# Shaping a nanobody against a DUF2384 domain-containing protein

The target, a DUF2384 domain-containing protein from Oxalobacteraceae: MGAADKSVAERRRTARQGGDGECASFVRLFQAGPQYRIELIREGVAAREVAELSALLAVSKESLMDALGIPRATLNRKVRENRPLPPDESERVLGVKALIGQVQTMVEQSGNAEGFDTLAWLSRWLNTSVPALGGKTPASYLDTVEGQKYIANLLDMTQSGAYA

The starting nanobody: QVQLQESGGGLVQAGGSLRLSCAASGTLSGYWMVGWYRQAPGKERELVASINFLMKANYADSVKGRFTISRDNAKNTVYLQMNSLKPEDTAVYYCAVLEGAGADSESAVSYWGQGTQVTVSS

Computed backbone of the complex, before any changes:
Amino acid sequence: MGAADKSVAERRRTARQGGDGECASFVRLFQAGPQYRIELIREGVAAREVAELSALLAVSKESLMDALGIPRATLNRKVRENRPLPPDESERVLGVKALIGQVQTMVEQSGNAEGFDTLAWLSRWLNTSVPALGGKTPASYLDTVEGQKYIANLLDMTQSGAYA
Amino acid sequence: QVQLQESGGGLVQAGGSLRLSCAASGTLSGYWMVGWYRQAPGKERELVASINFLMKANYADSVKGRFTISRDNAKNTVYLQMNSLKPEDTAVYYCAVLEGAGADSESAVSYWGQGTQVTVSS
Repeated sequence: MGAADKSVAERRRTARQGGDGECASFVRLFQAGPQYRIELIREGVAAREVAELSALLAVSKESLMDALGIPRATLNRKVRENRPLPPDESERVLGVKALIGQVQTMVEQSGNAEGFDTLAWLSRWLNTSVPALGGKTPASYLDTVEGQKYIANLLDMTQSGAYA
Repeated sequence: QVQLQESGGGLVQAGGSLRLSCAASGTLSGYWMVGWYRQAPGKERELVASINFLMKANYADSVKGRFTISRDNAKNTVYLQMNSLKPEDTAVYYCAVLEGAGADSESAVSYWGQGTQVTVSS
């Protein structure tokens, strides 16, 4: 294992710990074309990424699994076995990552990116009762791809000046 | 949790201007919307102006072109510049913070200020 391997590992750890670097992969996912996202879905999201994502969003792993409709028993086994999620579950996890990228992109395009914490904002928003959703939370829509599209569109409407 | 304190109200002649300020004890940048509501005697509280986390502003029709909302995240302060004031603008003005999307209604407000009186004499 040469110096190049060590350097790659250092960059990965730094990116995960840094705010800007951490959101860059989510922005890339959101802005990518459908072929890139399809490839990631087919490859499968590593089961351990659910816990990593829940930590980023400051929610329990169990709450995120419930929101995404991922059975707890199968996840624990797949994490132990270092296995990916099936495509349907992988798509829903990637959808949440894309929401992070969406909010970051929106904030950068607005010119109001200084001091904005996308992960904290989205975590708060996902768990806020929203009148436009009949008092439900955006998190309650994460268990289907259609639900995720619906709340992504709700976010998009804020850029057009329409409040849902 | 955030506490909101309004200032800048008072008595002004019709056609005059006032600038309201709302200082927050906590960070405002993490909330969906910050805005100003008003309540005239005998009337329901109504939205006057709001500004969301993307700096997008909305206004009640009755104040468009006369009022401007702005926000300074570094100072945790929201402003309402009120020009060309009319006697019908007389009300108690409240600063409000909203955590969730799509809620211009009074019932969706998470935190209210104490209010500041604006009186416009004819």

The site combines helices and loops. At the start, the binder's CDR1 lies against target W121, R124 and W125, CDR2 covers a hydrophobic patch around target M106, V107 and F116, and CDR3 reaches the target's last residue, A164. Numbering is sequential along each chain.

Each step mutates the template, the best design so far. All structures and outcomes here come from a computational model rather than measurement, and real binding may differ.

## CDR2 and the target's tail

What does F53I do in the binder's CDR2? It ranks lower than the starting template. F53 rests against target V107, F116 and W121, and its backbone hydrogen-bonds to target N112. With isoleucine, the binder cannot be placed reliably. The smaller, branched side chain may be a poor substitute for a flat ring among aromatic neighbours.

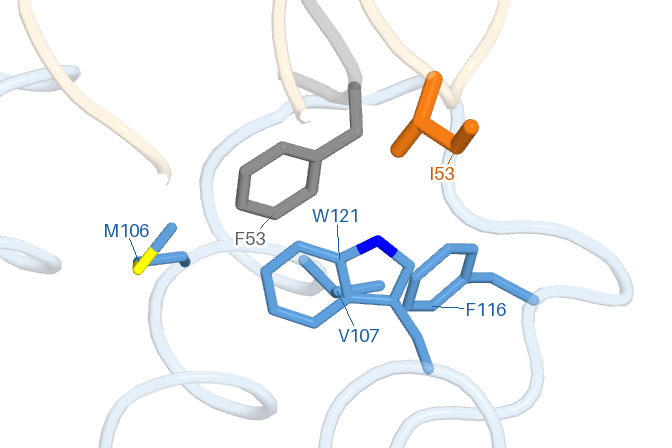
F53I, with the old side chain in gray, the new one in orange, and target M106, V107, F116 and W121 in blue. In every panel, a dashed line is a polar contact in that particular model; the text follows the consensus of the predictions, so the two can differ.

How does N52Y fare next door? Predicted binding is weaker. The binder's N52 lies against target Y163, whereas the tyrosine variant has no dependable pose. A second ring could in principle stack there, but it may need more room than the site offers.

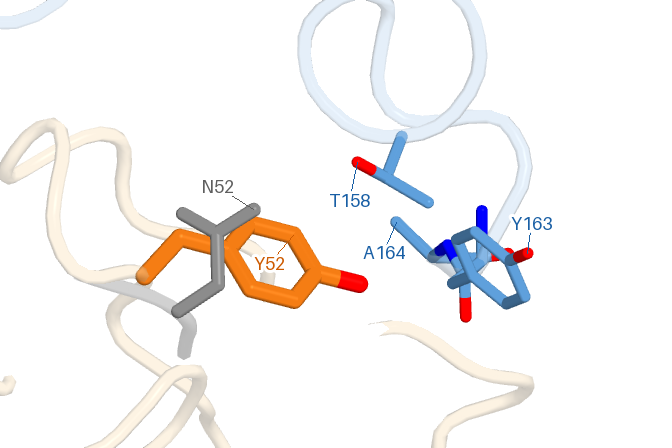
N52Y beside target T158, Y163 and A164.

What happens with G102S in CDR3? The design ranks lower. The binder's G102 makes a backbone-to-backbone hydrogen bond with target A164, and with serine the docking becomes uncertain. Glycine allows backbone shapes that other residues resist, and this contact may depend on one.

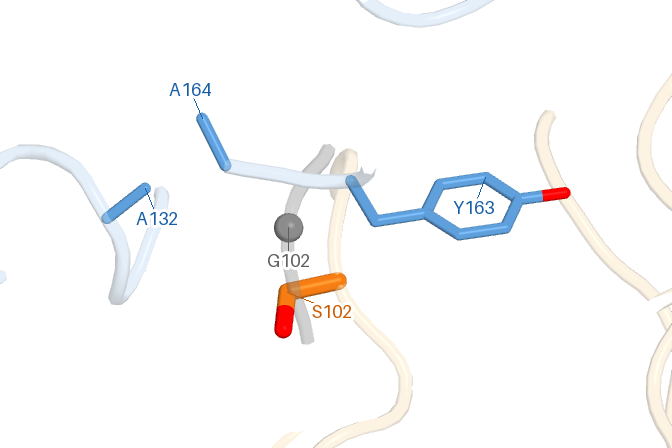
G102S near target A132, Y163 and A164.

And G102A at the same position? It also ranks below the template, leaving no trustworthy pose in which to look for the bond to target A164. Since a polar and a nonpolar replacement fare alike, even a small side chain may crowd or strain the loop.

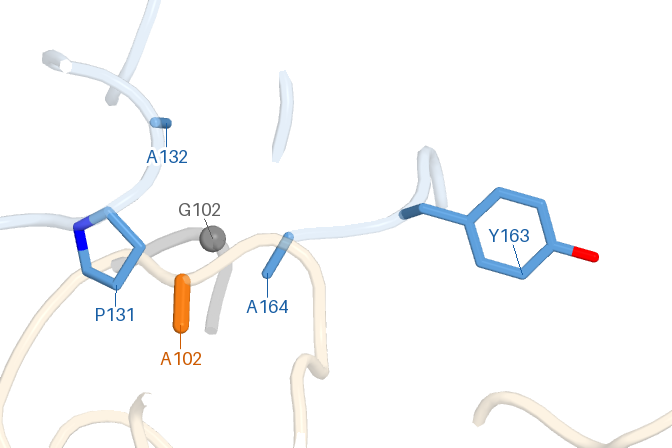
G102A with target P131, A132, Y163 and A164.

Back in CDR2, what comes of F53Y? Weaker binding is predicted, and the binder's position is again unclear. Tyrosine keeps the ring that meets target V107, F116 and W121 but adds a hydroxyl, which is costly to bury without a partner. Together with F53I, this suggests a preference for a ring that is wholly nonpolar.

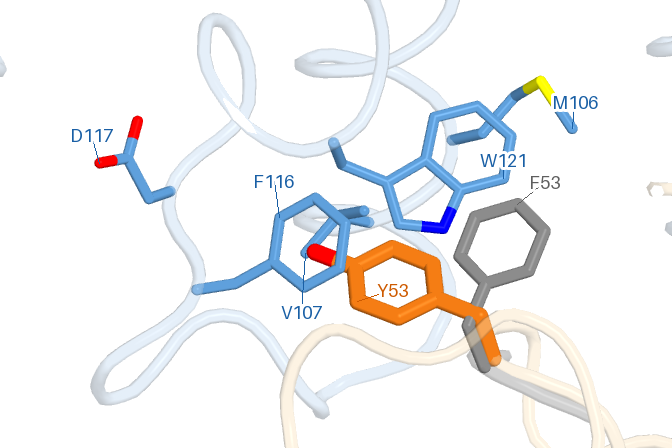
F53Y among target M106, V107, F116, D117 and W121.

## The central helices and the loop around target P131

What does W32L change in CDR1? It ranks higher and becomes the template. The binder's W32 touches target W121, W125, T158 and Y163; leucine keeps the first three and trades Y163 for L154 as the pose shifts.

The backbone of binder S29 now hydrogen-bonds to target W121, and binder Y31 and M33 meet target T128 and T158, respectively. Binder G30 and Y31 release target R124, and binder F53 leaves target V107. The smaller hydrophobic residue plausibly lets CDR1 settle more snugly against the helices.

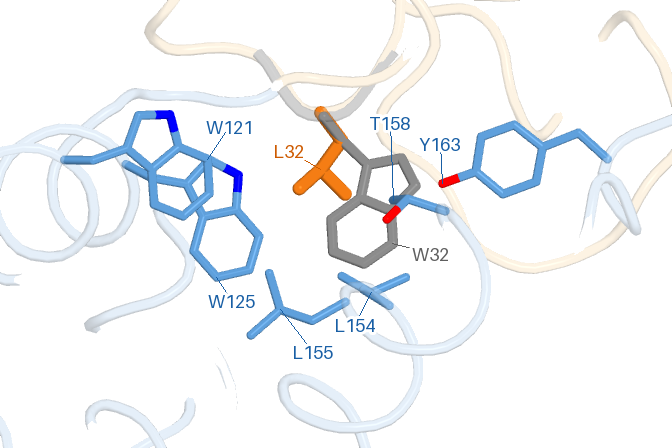
W32L amid target W121, W125, L154, L155, T158 and Y163.

How does S110D in the binder's CDR3 compare? Predicted binding is weaker than for the W32L template. Serine and aspartate both touch target P131 and hydrogen-bond to the backbone of A132, so the local contacts do not explain the drop. Elsewhere, binder E99 gains contact with target A132, but binder Y31 leaves target T128 and binder N52 loses a hydrogen bond to target Q159. Those losses may contribute.

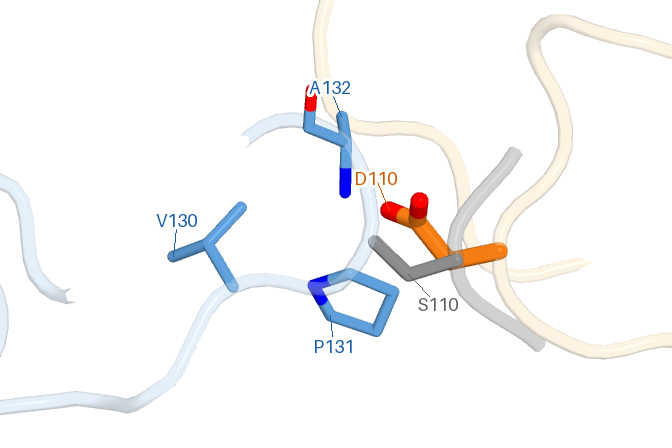
Binder S110D beside target V130, P131 and A132.

What follows from L32Y in CDR1? This step ranks lower. Tyrosine keeps target W121 and T158 but loses W125 and L154. The pose shifts, restoring several starting contacts and undoing those that binder S29, Y31 and M33 gain with leucine. A bulky ring here seems to prevent that seating.

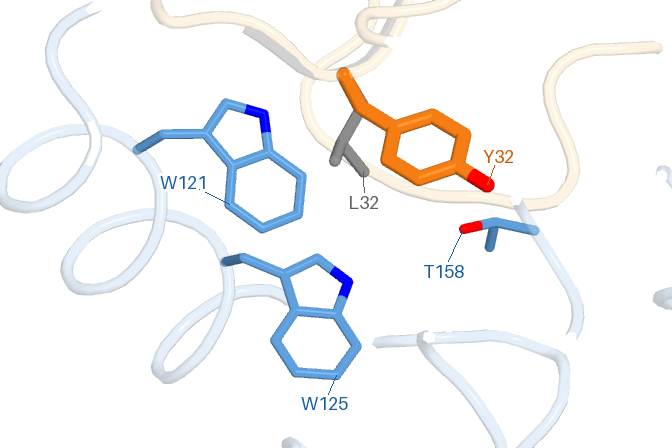
L32Y with target W121, W125 and T158.

## The hydrophobic patch and the flanking loops

Where does L54D in CDR2 leave the design? It ranks far lower. The binder's L54 nestles among target M106, V107, S110 and F116, while the aspartate variant finds no convincing placement. Burying a charge in this largely nonpolar patch would strip away its water with little compensation, a likely cause of the large drop.

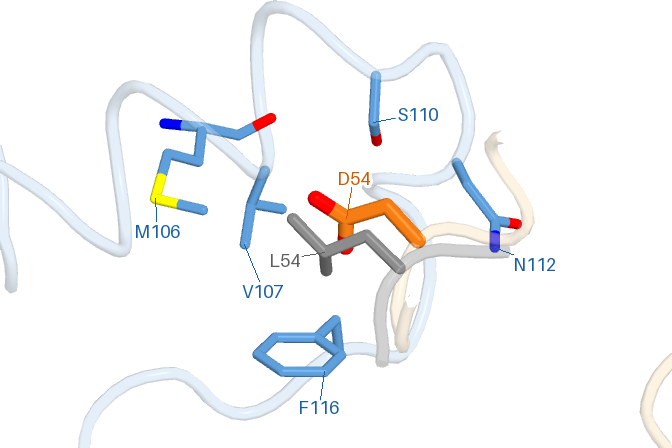
L54D among target M106, V107, S110, N112 and F116.

What about N58W, further along CDR2? Predicted binding is about the same, so the template keeps N58. Asparagine touches target G161, and tryptophan extends over Q159 and S160 too. Binder E99 also gains target A132, but binder K56 loses its packing and hydrogen bond with target Q159. The gains and losses may cancel.

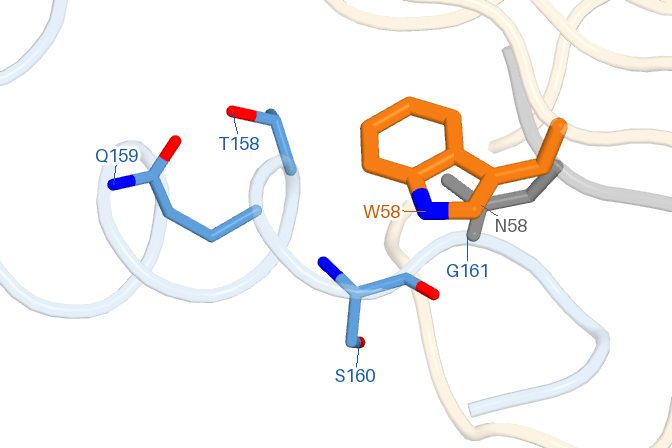
N58W alongside target T158, Q159, S160 and G161.

What is the effect of G100L in CDR3? The ranking is essentially unchanged, and the mutation is not carried forward. Glycine only grazes target A132, L154 and Y163, whereas leucine sits against A132 and L133. There appears to be room for a side chain, but the added contact brings no evident benefit.

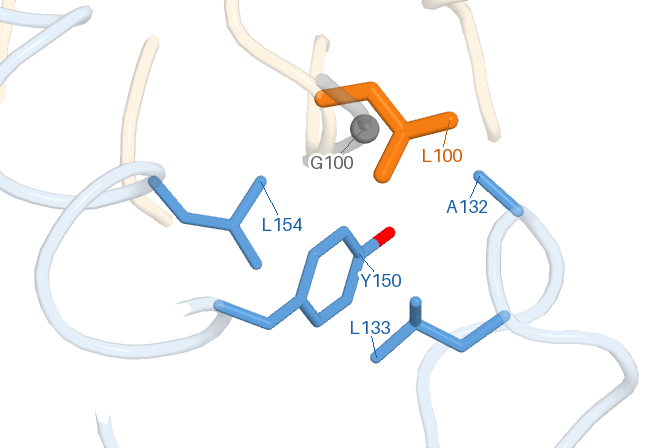
G100L near target A132, L133, Y150 and L154.

How does the binder respond to S110W in CDR3? Its predicted binding weakens. Tryptophan spreads across target V130, P131 and A132 but gives up serine's hydrogen bond to the A132 backbone. The pose moves, separating binder M33 from target Y163 and breaking hydrogen bonds from binder N52 to target Q159 and the T158 backbone. Bulk at this edge may displace the binder elsewhere.

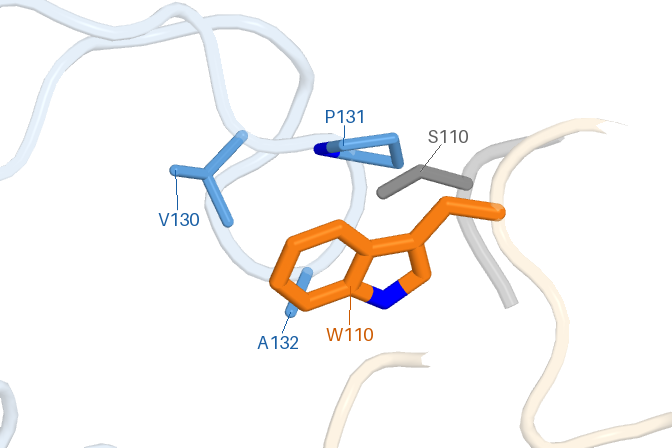
Binder S110W with target V130, P131 and A132.

## CDR1 along target W121 to T128

What does L32I, a swap between isomers, do? It ranks below the template. Isoleucine still meets target W121, W125 and T158 but misses L154, perhaps because it branches closer to the backbone. Of the residues tried at binder position 32, only leucine reaches L154, which suggests that this contact matters.

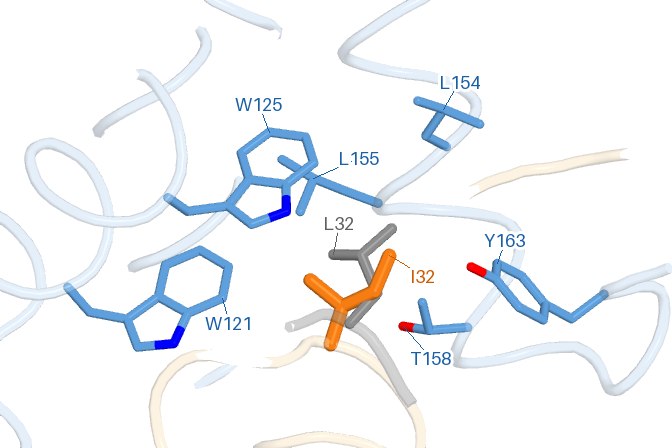
L32I amid target W121, W125, L154, L155, T158 and Y163.

What results from G30I nearby? Predicted binding is stronger, and G30I joins W32L in the template. Glycine merely brushes target W121, R124, W125 and T128, while isoleucine presses against R124 and T128. Binder F53 also gains contact with target V103. Arginine and threonine both have nonpolar portions, and covering them may account for the improvement.

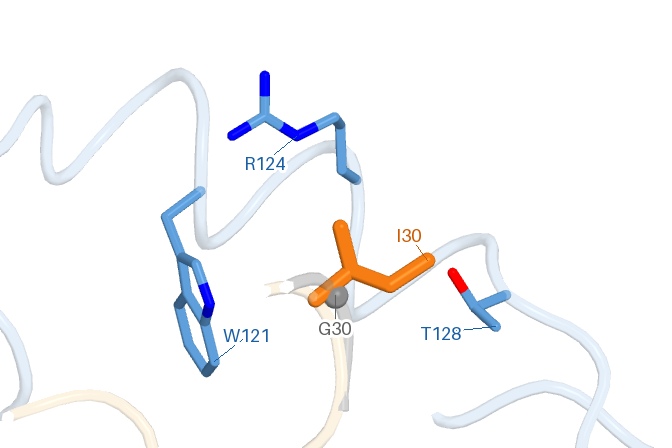
G30I beside target W121, R124 and T128.

How does Y31W fare on this template? It ranks lower. The binder's Y31 leans on target T128, but tryptophan holds no consistent contact. Hydrogen bonds from binder N52 to target T158 and from binder E99 to target W125 disappear, as does binder F53's contact with target V103. The larger ring may fit poorly enough to unsettle the other loops.

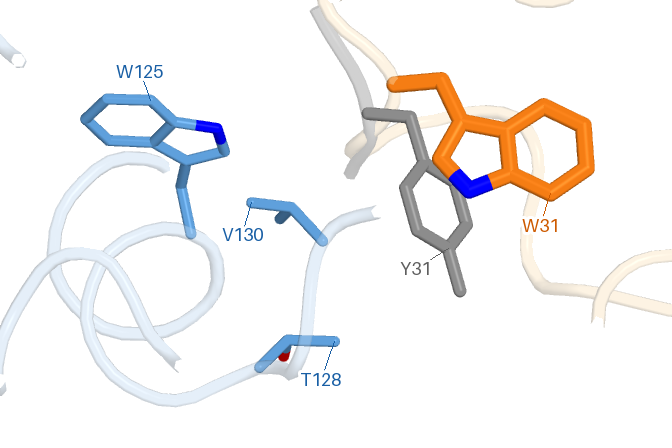
Y31W near target W125, T128 and V130.

And Y31L? Here too, predicted binding is weaker. Leucine loses target T128 and finds no lasting partner. Binder E99 picks up target P131 and A132, but binder L47 leaves target Y163, binder F53 leaves target V103, and binder N52 loses a hydrogen bond to target T158. With both a larger and a smaller residue falling short, tyrosine's shape seems to suit this spot.

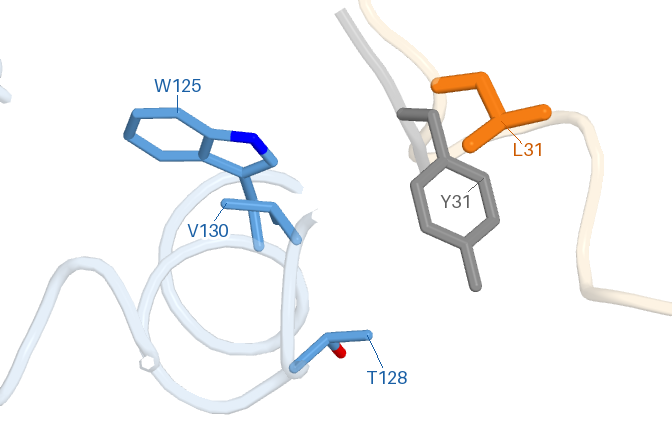
Y31L near target W125, T128 and V130.

## The interface as a whole

The best design is G30I/W32L, which ranks far higher than the start, with moderate confidence in its predicted interface.

Its sequence: QVQLQESGGGLVQAGGSLRLSCAASGTLSIYLMVGWYRQAPGKERELVASINFLMKANYADSVKGRFTISRDNAKNTVYLQMNSLKPEDTAVYYCAVLEGAGADSESAVSYWGQGTQVTVSS

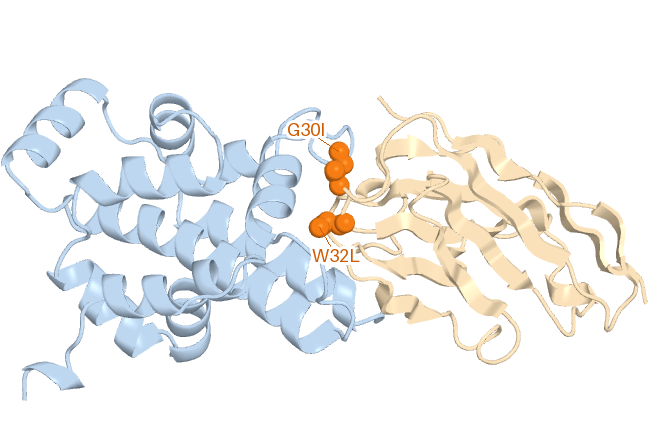
The final complex, with the target in pale blue, the binder in pale orange and the G30I/W32L side chains as orange spheres.

The predictions favor a hydrophobic core of well-fitted side chains. Binder position 32 prefers leucine against target W121, W125, L154 and T158. Binder F53 supplies a nonpolar ring among target V103, M106, F116, W121 and L155, and binder L54 covers the adjacent patch. At the rim, isoleucine at binder position 30 covers target R124 and T128, and tyrosine at 31 also rests on T128.

Around that core, the favored design keeps small hydrogen-bonding residues: binder N52 at target T158, and binder S110 at the target's A132 backbone. Glycine is preferred at binder position 102, though this is tested only in the starting design.

The predictions argue most strongly against aspartate at binder position 54. They also disfavor large rings at 32, 52 and 110, aspartate at 110, tryptophan or leucine at 31, and even the close substitutions L32I and F53Y. Extra contact alone, as at binder positions 58 and 100, brings no expected gain in binding.